# Substitutions in a nanobody designed against a Microbacterium DNA mismatch repair protein

The target was a DNA mismatch repair protein from Microbacterium, possibly a single domain of it: MSILMEGPPVSEAVRLLPVGAGLWRVLDAAGRALGHLATREDGARFAALRFHAASAGFREVGTFWSAAEAVECLRLSR

The starting design was a 115-residue nanobody: EVQLVESGGGLVQAGESLRLSCAASGSDSRIYIMGWYRQPPGKQREGVAAIFNDGNAEYAESVKGRFAISKANAKNTVYLQMNSLRPEDTAVYYCKVLTSRSLYWGQGTQVTVSS

The site lay on the target's strands and adjoining loops. Target Phe58 met binder residues from CDR1, CDR2, CDR3 and the framework, with Tyr37 and Lys96 hydrogen-bonding to its backbone. Elsewhere, CDR1 engaged target Thr39, CDR2 rested on Val19, His36 and Phe51, and CDR3 reached Glu41 and Leu49. Residues are numbered sequentially along each chain, not by an antibody scheme.

All structures and outcomes were computed, and none was measured experimentally. Each round made one substitution in the template, the best design up to that point.

## Round 1: leucine 98 to valine

Changing leucine 98 to valine in CDR3 made the modelled interface deteriorate sharply. Leucine had packed against target Leu49 and Phe58, whereas the variant could not be placed reliably. Valine is shorter and probably fell short of these hydrophobic partners.

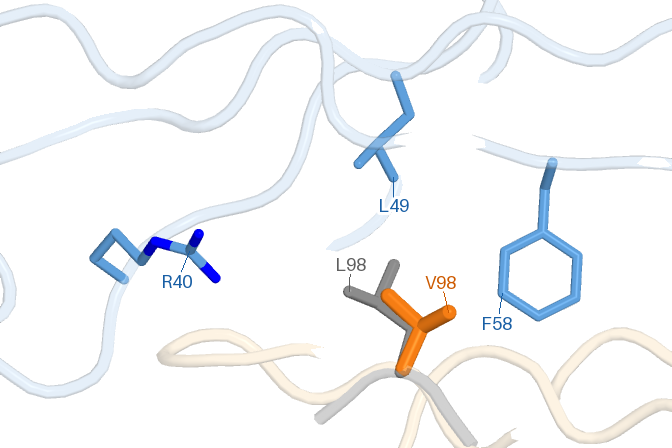
Leucine 98 to valine, overlaid on the template's pose near target Arg40, Leu49 and Phe58, with the old side chain gray, the new one orange and target residues blue. Throughout, dashed lines are the polar contacts of just the one model drawn; some don't hold up in repeat predictions, and the text doesn't count them.

## Round 2: asparagine 56 to aspartate

With asparagine 56 changed to aspartate in CDR2, the nanobody was predicted to bind far more weakly. Asparagine had only grazed target Arg25, and the variant had no dependable pose. A negative charge might have been expected to suit arginine, so the contacts do not explain the loss.

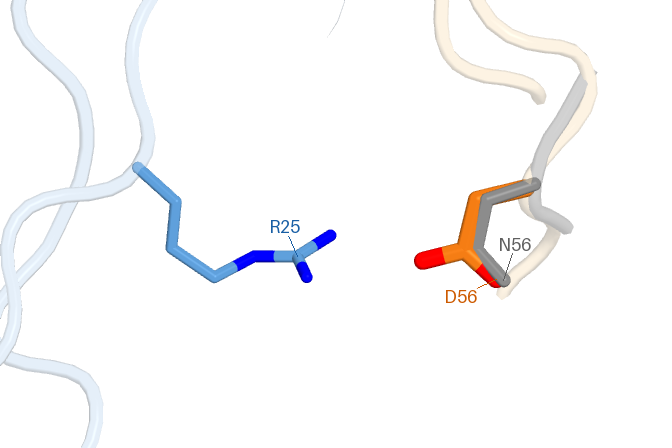
Asparagine 56 to aspartate, overlaid on the template's pose beside target Arg25.

## Round 3: aspartate 54 to alanine

The substitution of aspartate 54 to alanine in CDR2 caused a large deterioration of the modelled interface. Aspartate had rested on target Val19; with alanine, the binding geometry was uncertain. The carboxylate may have helped shape the loop.

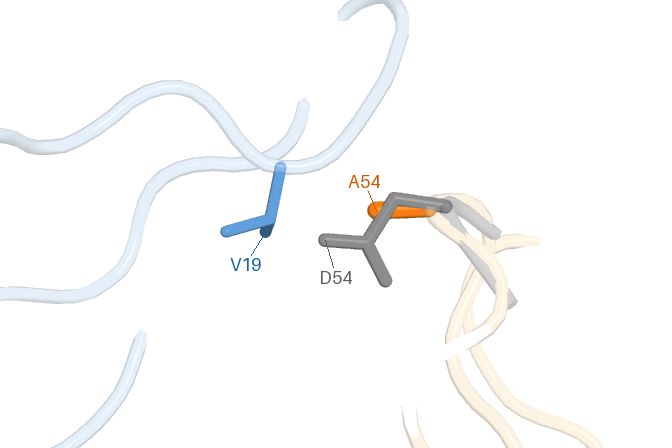
Aspartate 54 to alanine, overlaid on the template's pose beside target Val19.

## Round 4: leucine 103 to tyrosine

Predicted binding was much weaker after changing leucine 103 to tyrosine in CDR3. Leucine had lain against target Phe58, and no trustworthy complex emerged with tyrosine. Its rigid ring and hydroxyl may have fitted poorly where a smaller aliphatic group had sat.

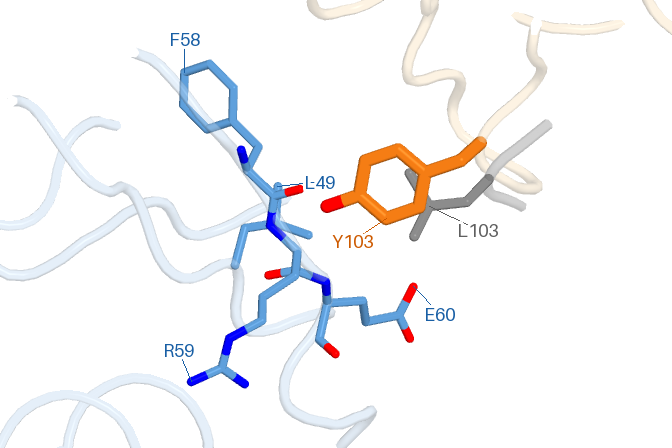
Leucine 103 to tyrosine, with target Leu49, Phe58, Arg59 and Glu60.

## Round 5: serine 100 to leucine

The modelled interface deteriorated severely when CDR3 was changed from serine 100 to leucine. Serine had hydrogen-bonded to target Glu41 through both backbone and side chain. Leucine has no hydroxyl and adds bulk beside a charged residue, which may explain why the variant found no convincing pose.

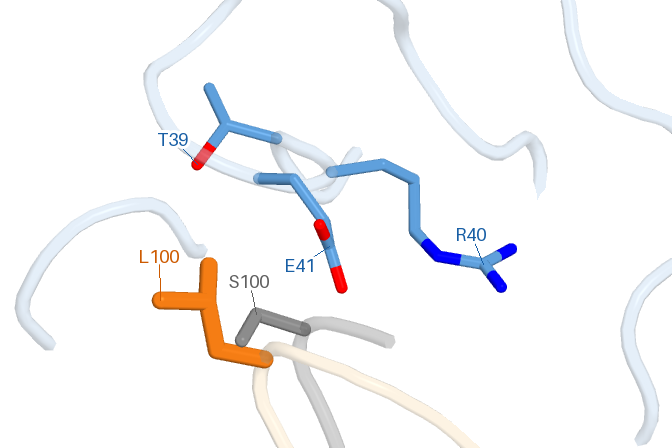
Serine 100 to leucine, with target Thr39, Arg40 and Glu41.

## Round 6: aspartate 54 to leucine

Changing aspartate 54 to leucine in CDR2 gave far weaker predicted binding. Although leucine might seem a natural partner for target Val19, the variant's placement was unreliable. Together with alanine, this suggested that aspartate supplied something a nonpolar side chain could not.

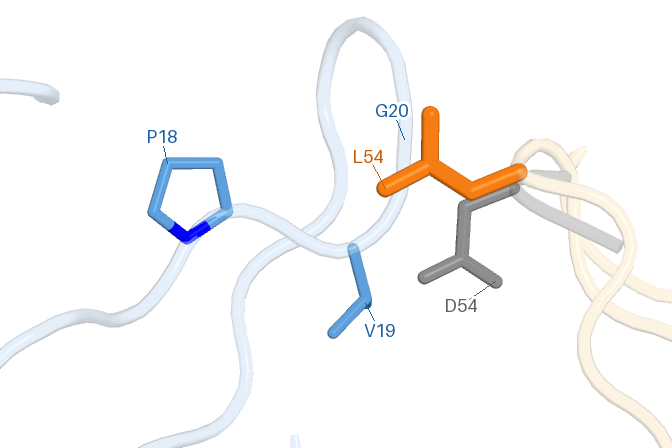
Aspartate 54 to leucine, with target Pro18, Val19 and Gly20.

## Round 7: tyrosine 32 to arginine

After the substitution of tyrosine 32 to arginine in CDR1, the modelled interface deteriorated greatly. Tyrosine had covered target Gly22, Leu23 and Ala38 and hydrogen-bonded to the backbone and side chain of Thr39. The variant lacked a credible pose, probably because flexible, charged arginine could not reproduce this pairing of a flat ring with a polar tip.

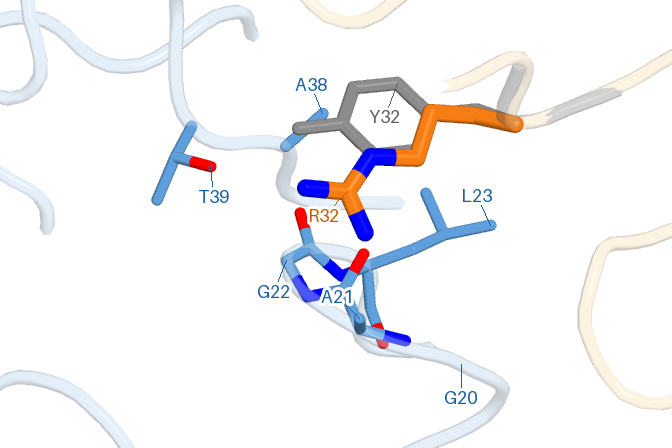
Tyrosine 32 to arginine, overlaid on the template's pose near target Gly22, Leu23, Ala38 and Thr39.

## Round 8: serine 102 to glycine

With serine 102 changed to glycine in CDR3, the nanobody was predicted to bind more tightly. Serine had only brushed target Arg40, and glycine lay in similarly faint contact with Arg40 and Glu60. However, the neighbouring binder residue Arg101 now packed on target Glu41. Glycine's backbone freedom may have let the loop settle closer. This variant became the template.

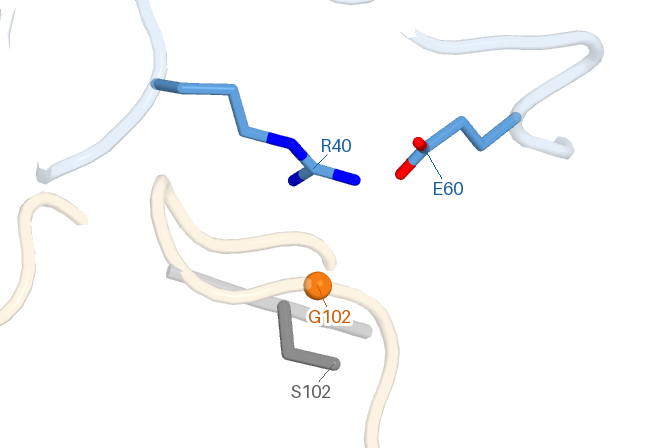
Serine 102 to glycine, with target Arg40 and Glu60.

## Round 9: arginine 101 to glutamate

Changing arginine 101 to glutamate in CDR3 led to a steep deterioration of the modelled interface. Arginine had lain against target Glu41, and the variant could not be positioned with confidence. Replacing a positive charge with a negative one plausibly turned attraction into repulsion.

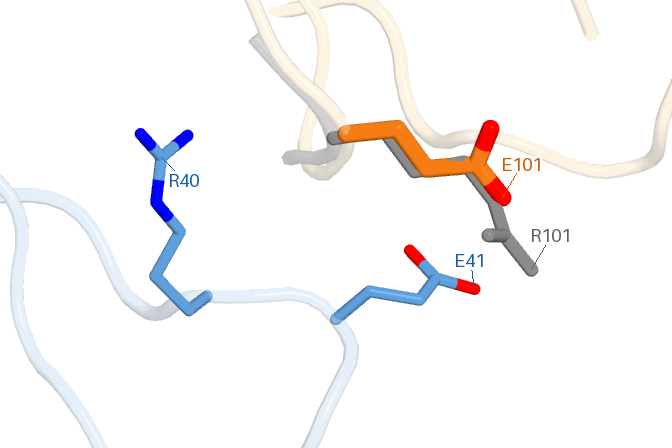
Arginine 101 to glutamate, overlaid on the template's pose near target Arg40 and Glu41.

## Round 10: isoleucine 33 to aspartate

The substitution of isoleucine 33 to aspartate in CDR1 was predicted to make binding far weaker. Isoleucine had packed on target Phe58, while aspartate left the pose undetermined. Burying a carboxylate against an aromatic ring would probably cost hydration with little in return.

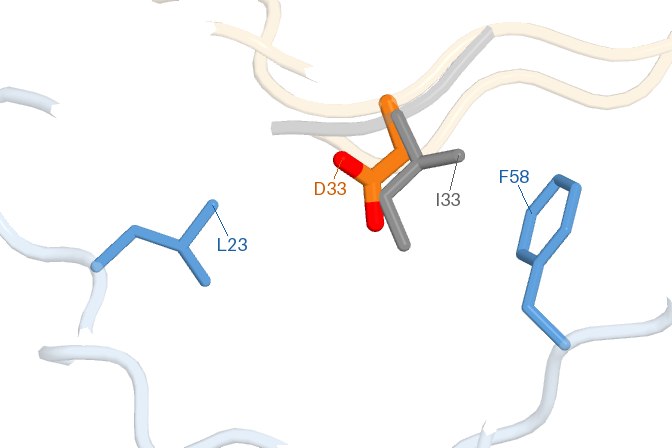
Isoleucine 33 to aspartate, overlaid on the template's pose near target Leu23 and Phe58.

## Round 11: serine 100 to leucine

When serine 100 to leucine was tried in the Gly102 template, the modelled interface again deteriorated sharply. Here serine also packed on target Glu41 and made a backbone hydrogen bond with Arg40, besides its earlier bonds. The variant had no reliable pose, suggesting that the adjacent loop change had not made leucine acceptable.

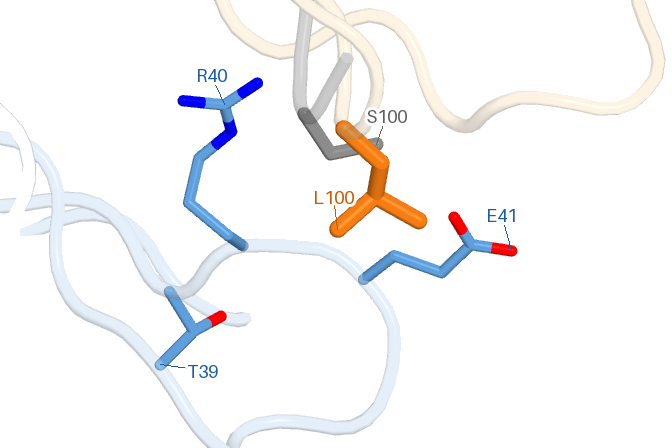
Serine 100 to leucine, with target Thr39, Arg40 and Glu41.

## Round 12: arginine 101 to glycine

Much weaker binding was predicted on changing arginine 101 to glycine in CDR3. The side chain that had met target Glu41 was gone, and no dependable complex was obtained. Since glycine is uncharged, repulsion alone could not account for both results at this position; arginine's length or positive charge probably helped.

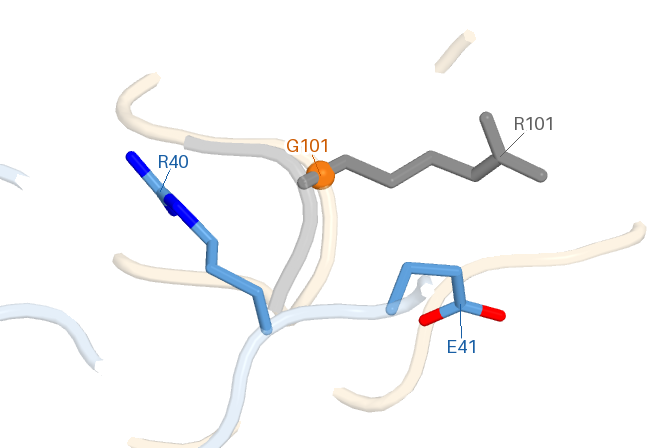
Arginine 101 to glycine, overlaid on the template's pose near target Arg40 and Glu41.

## Round 13: phenylalanine 52 to leucine

Changing phenylalanine 52 to leucine in CDR2 made the modelled interface deteriorate greatly. The ring had packed against target His36 and Phe51, and without it the pose was doubtful. Leucine remains hydrophobic but may lack the broad face these aromatic partners need.

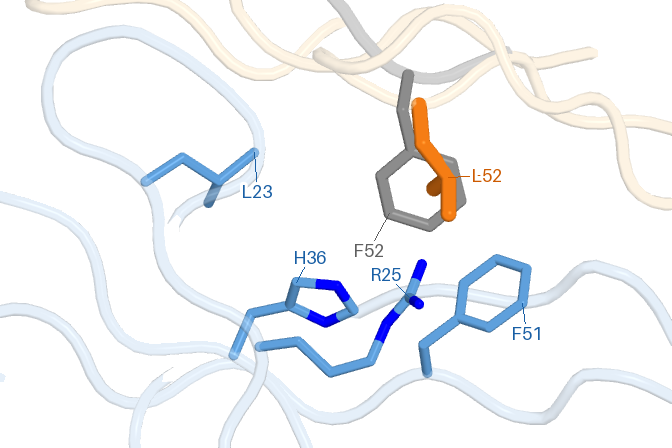
Phenylalanine 52 to leucine, overlaid on the template's pose near target Leu23, Arg25, His36 and Phe51.

## Round 14: alanine 50 to serine

With alanine 50 changed to serine in CDR2, the nanobody was predicted to bind far more weakly. Alanine's methyl group had touched target Phe51 and Phe58; the variant had no secure placement. A hydroxyl between these rings may have lacked a hydrogen-bonding partner.

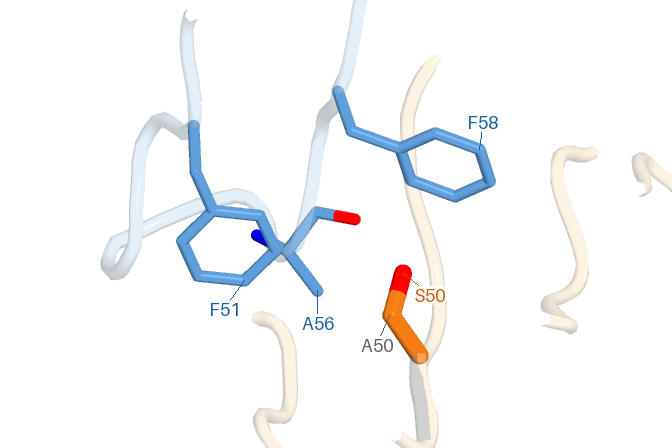
Alanine 50 to serine, overlaid on the template's pose near target Phe51, Ala56 and Phe58.

## Round 15: glutamate 58 to tyrosine

The substitution of glutamate 58 to tyrosine in CDR2 improved the modelled interface greatly. Glutamate had packed on target Phe51, and tyrosine kept that contact while extending to Ala53. An aromatic ring probably suited this nonpolar surface better than a carboxylate.

Other contacts shifted too. Binder Phe52 reached target Leu23, and binder Asn53 packed on Gly20 and hydrogen-bonded to the backbone of Ala21. Meanwhile, binder Ala50 lost target Phe51, binder Leu103 lost Phe58, and binder Ser100 lost its backbone bond to Arg40. The design carrying Gly102 and Tyr58 became the template.

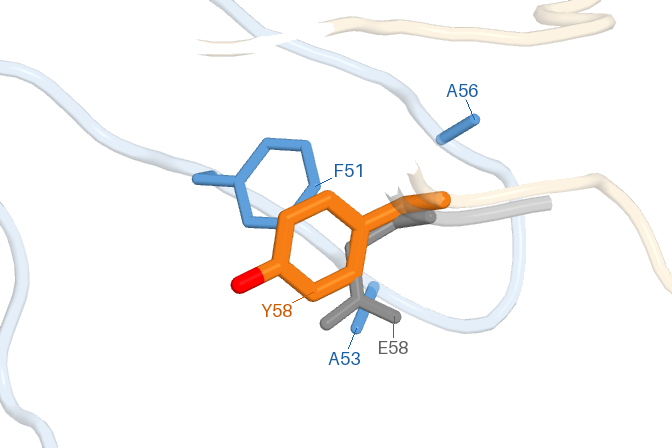
Glutamate 58 to tyrosine, with target Phe51, Ala53 and Ala56.

## Round 16: isoleucine 33 to threonine

Predicted binding became much weaker on changing isoleucine 33 to threonine in CDR1. Isoleucine had still rested on target Phe58, but the variant could not be placed convincingly. Threonine preserves the branching while being smaller and polar, so branching alone appeared insufficient.

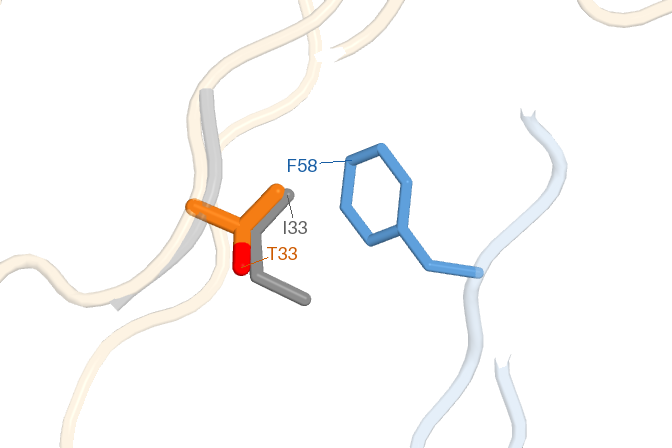
Isoleucine 33 to threonine, overlaid on the template's pose beside target Phe58.

## Round 17: isoleucine 33 to asparagine

Changing isoleucine 33 to asparagine in CDR1 brought a large deterioration of the modelled interface. Packing on target Phe58 gave way to an uncertain pose. With aspartate, threonine and asparagine all faring badly, the likeliest common cause was the loss of hydrophobic bulk.

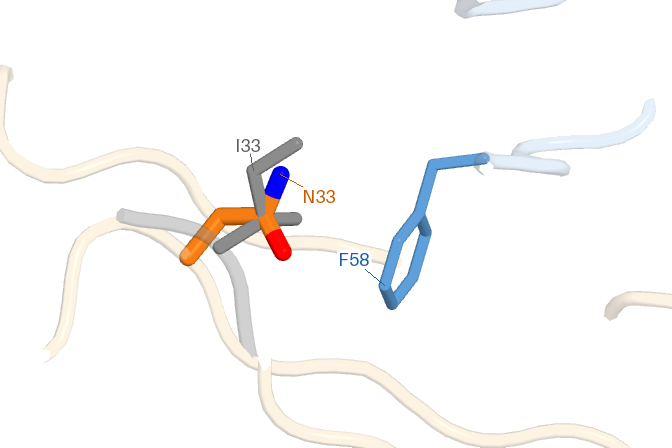
Isoleucine 33 to asparagine, overlaid on the template's pose beside target Phe58.

## Round 18: aspartate 54 to glycine

The substitution of aspartate 54 to glycine in CDR2 was predicted to make binding far weaker. Aspartate had remained against target Val19, and glycine yielded no trustworthy pose. Alanine, leucine and glycine all lack the carboxylate, consistent with a role in loop shape, although the contact with Val19 does not explain this preference.

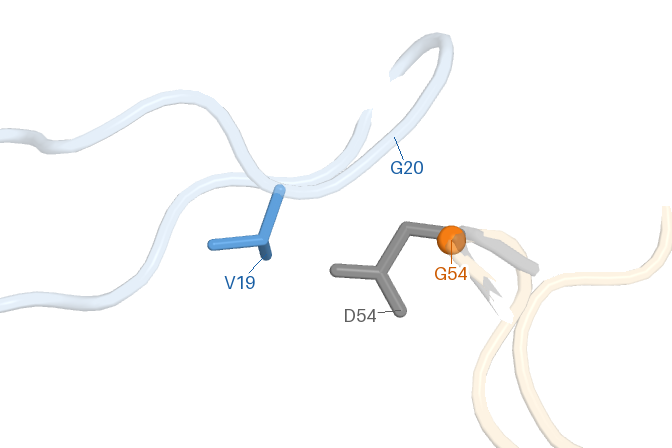
Aspartate 54 to glycine, overlaid on the template's pose near target Val19 and Gly20.

## Round 19: leucine 98 to phenylalanine

On changing leucine 98 to phenylalanine in CDR3, the modelled interface improved. Phenylalanine retained leucine's contacts with target Leu49 and Phe58 and added Ala38 and Ala47. Binder Ile33 also gained target Leu49, and binder Leu103 gained Arg59 and Glu60. Read alongside valine, this suggested a hydrophobic hollow that a larger side chain filled better. The substitution was kept.

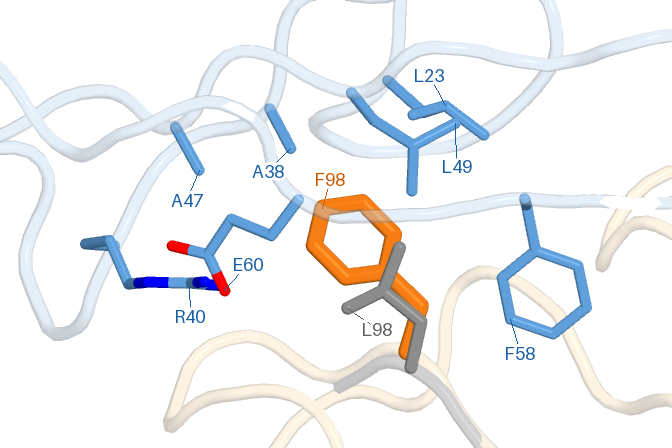
Leucine 98 to phenylalanine, with target Ala38, Ala47, Leu49 and Phe58 among the surrounding residues.

## The resulting design

The best design combined glutamate 58 to tyrosine, leucine 98 to phenylalanine and serine 102 to glycine: EVQLVESGGGLVQAGESLRLSCAASGSDSRIYIMGWYRQPPGKQREGVAAIFNDGNAYYAESVKGRFAISKANAKNTVYLQMNSLRPEDTAVYYCKVFTSRGLYWGQGTQVTVSS

It was predicted to bind far more tightly than the starting nanobody, with a confidently modelled interface. In this complex, binder Tyr58 also hydrogen-bonded to target Arg25, and binder Leu103 again touched target Phe58.

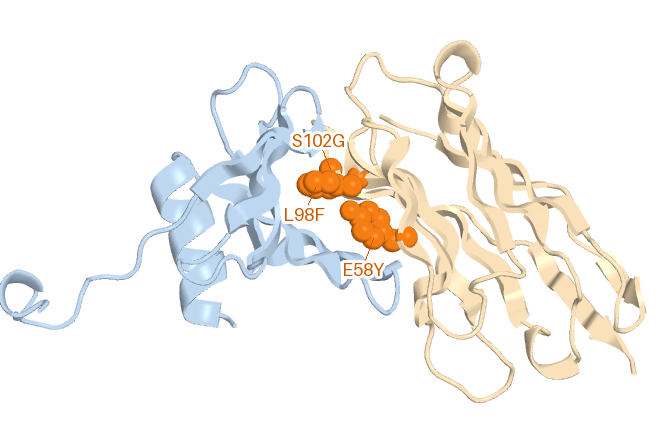
The whole final complex, with the target pale blue, the binder pale orange and the side chains that differ from the start as orange spheres.

## What the target wants from a binder

The predictions favored hydrophobic cover for target Leu49, Phe51 and Phe58. On the binder, this meant isoleucine at 33, a small nonpolar residue at 50, leucine at 103 and aromatic rings at 52, 58 and 98. Tyr32 supplied both packing and hydrogen bonds around target Thr39, while binder Tyr37 and Lys96, never varied, held the backbone of target Phe58.

Near target Arg40 and Glu41, the predictions favored serine at 100, arginine at 101 and glycine at 102, although Arg101's packing was not evident in the final complex. They also favored retaining binder Asp54 and Asn56, for reasons the contacts left unclear. They argued against polar residues at 33 or 50, smaller side chains at 52 or 98, arginine at 32, and added bulk at 100 or 103.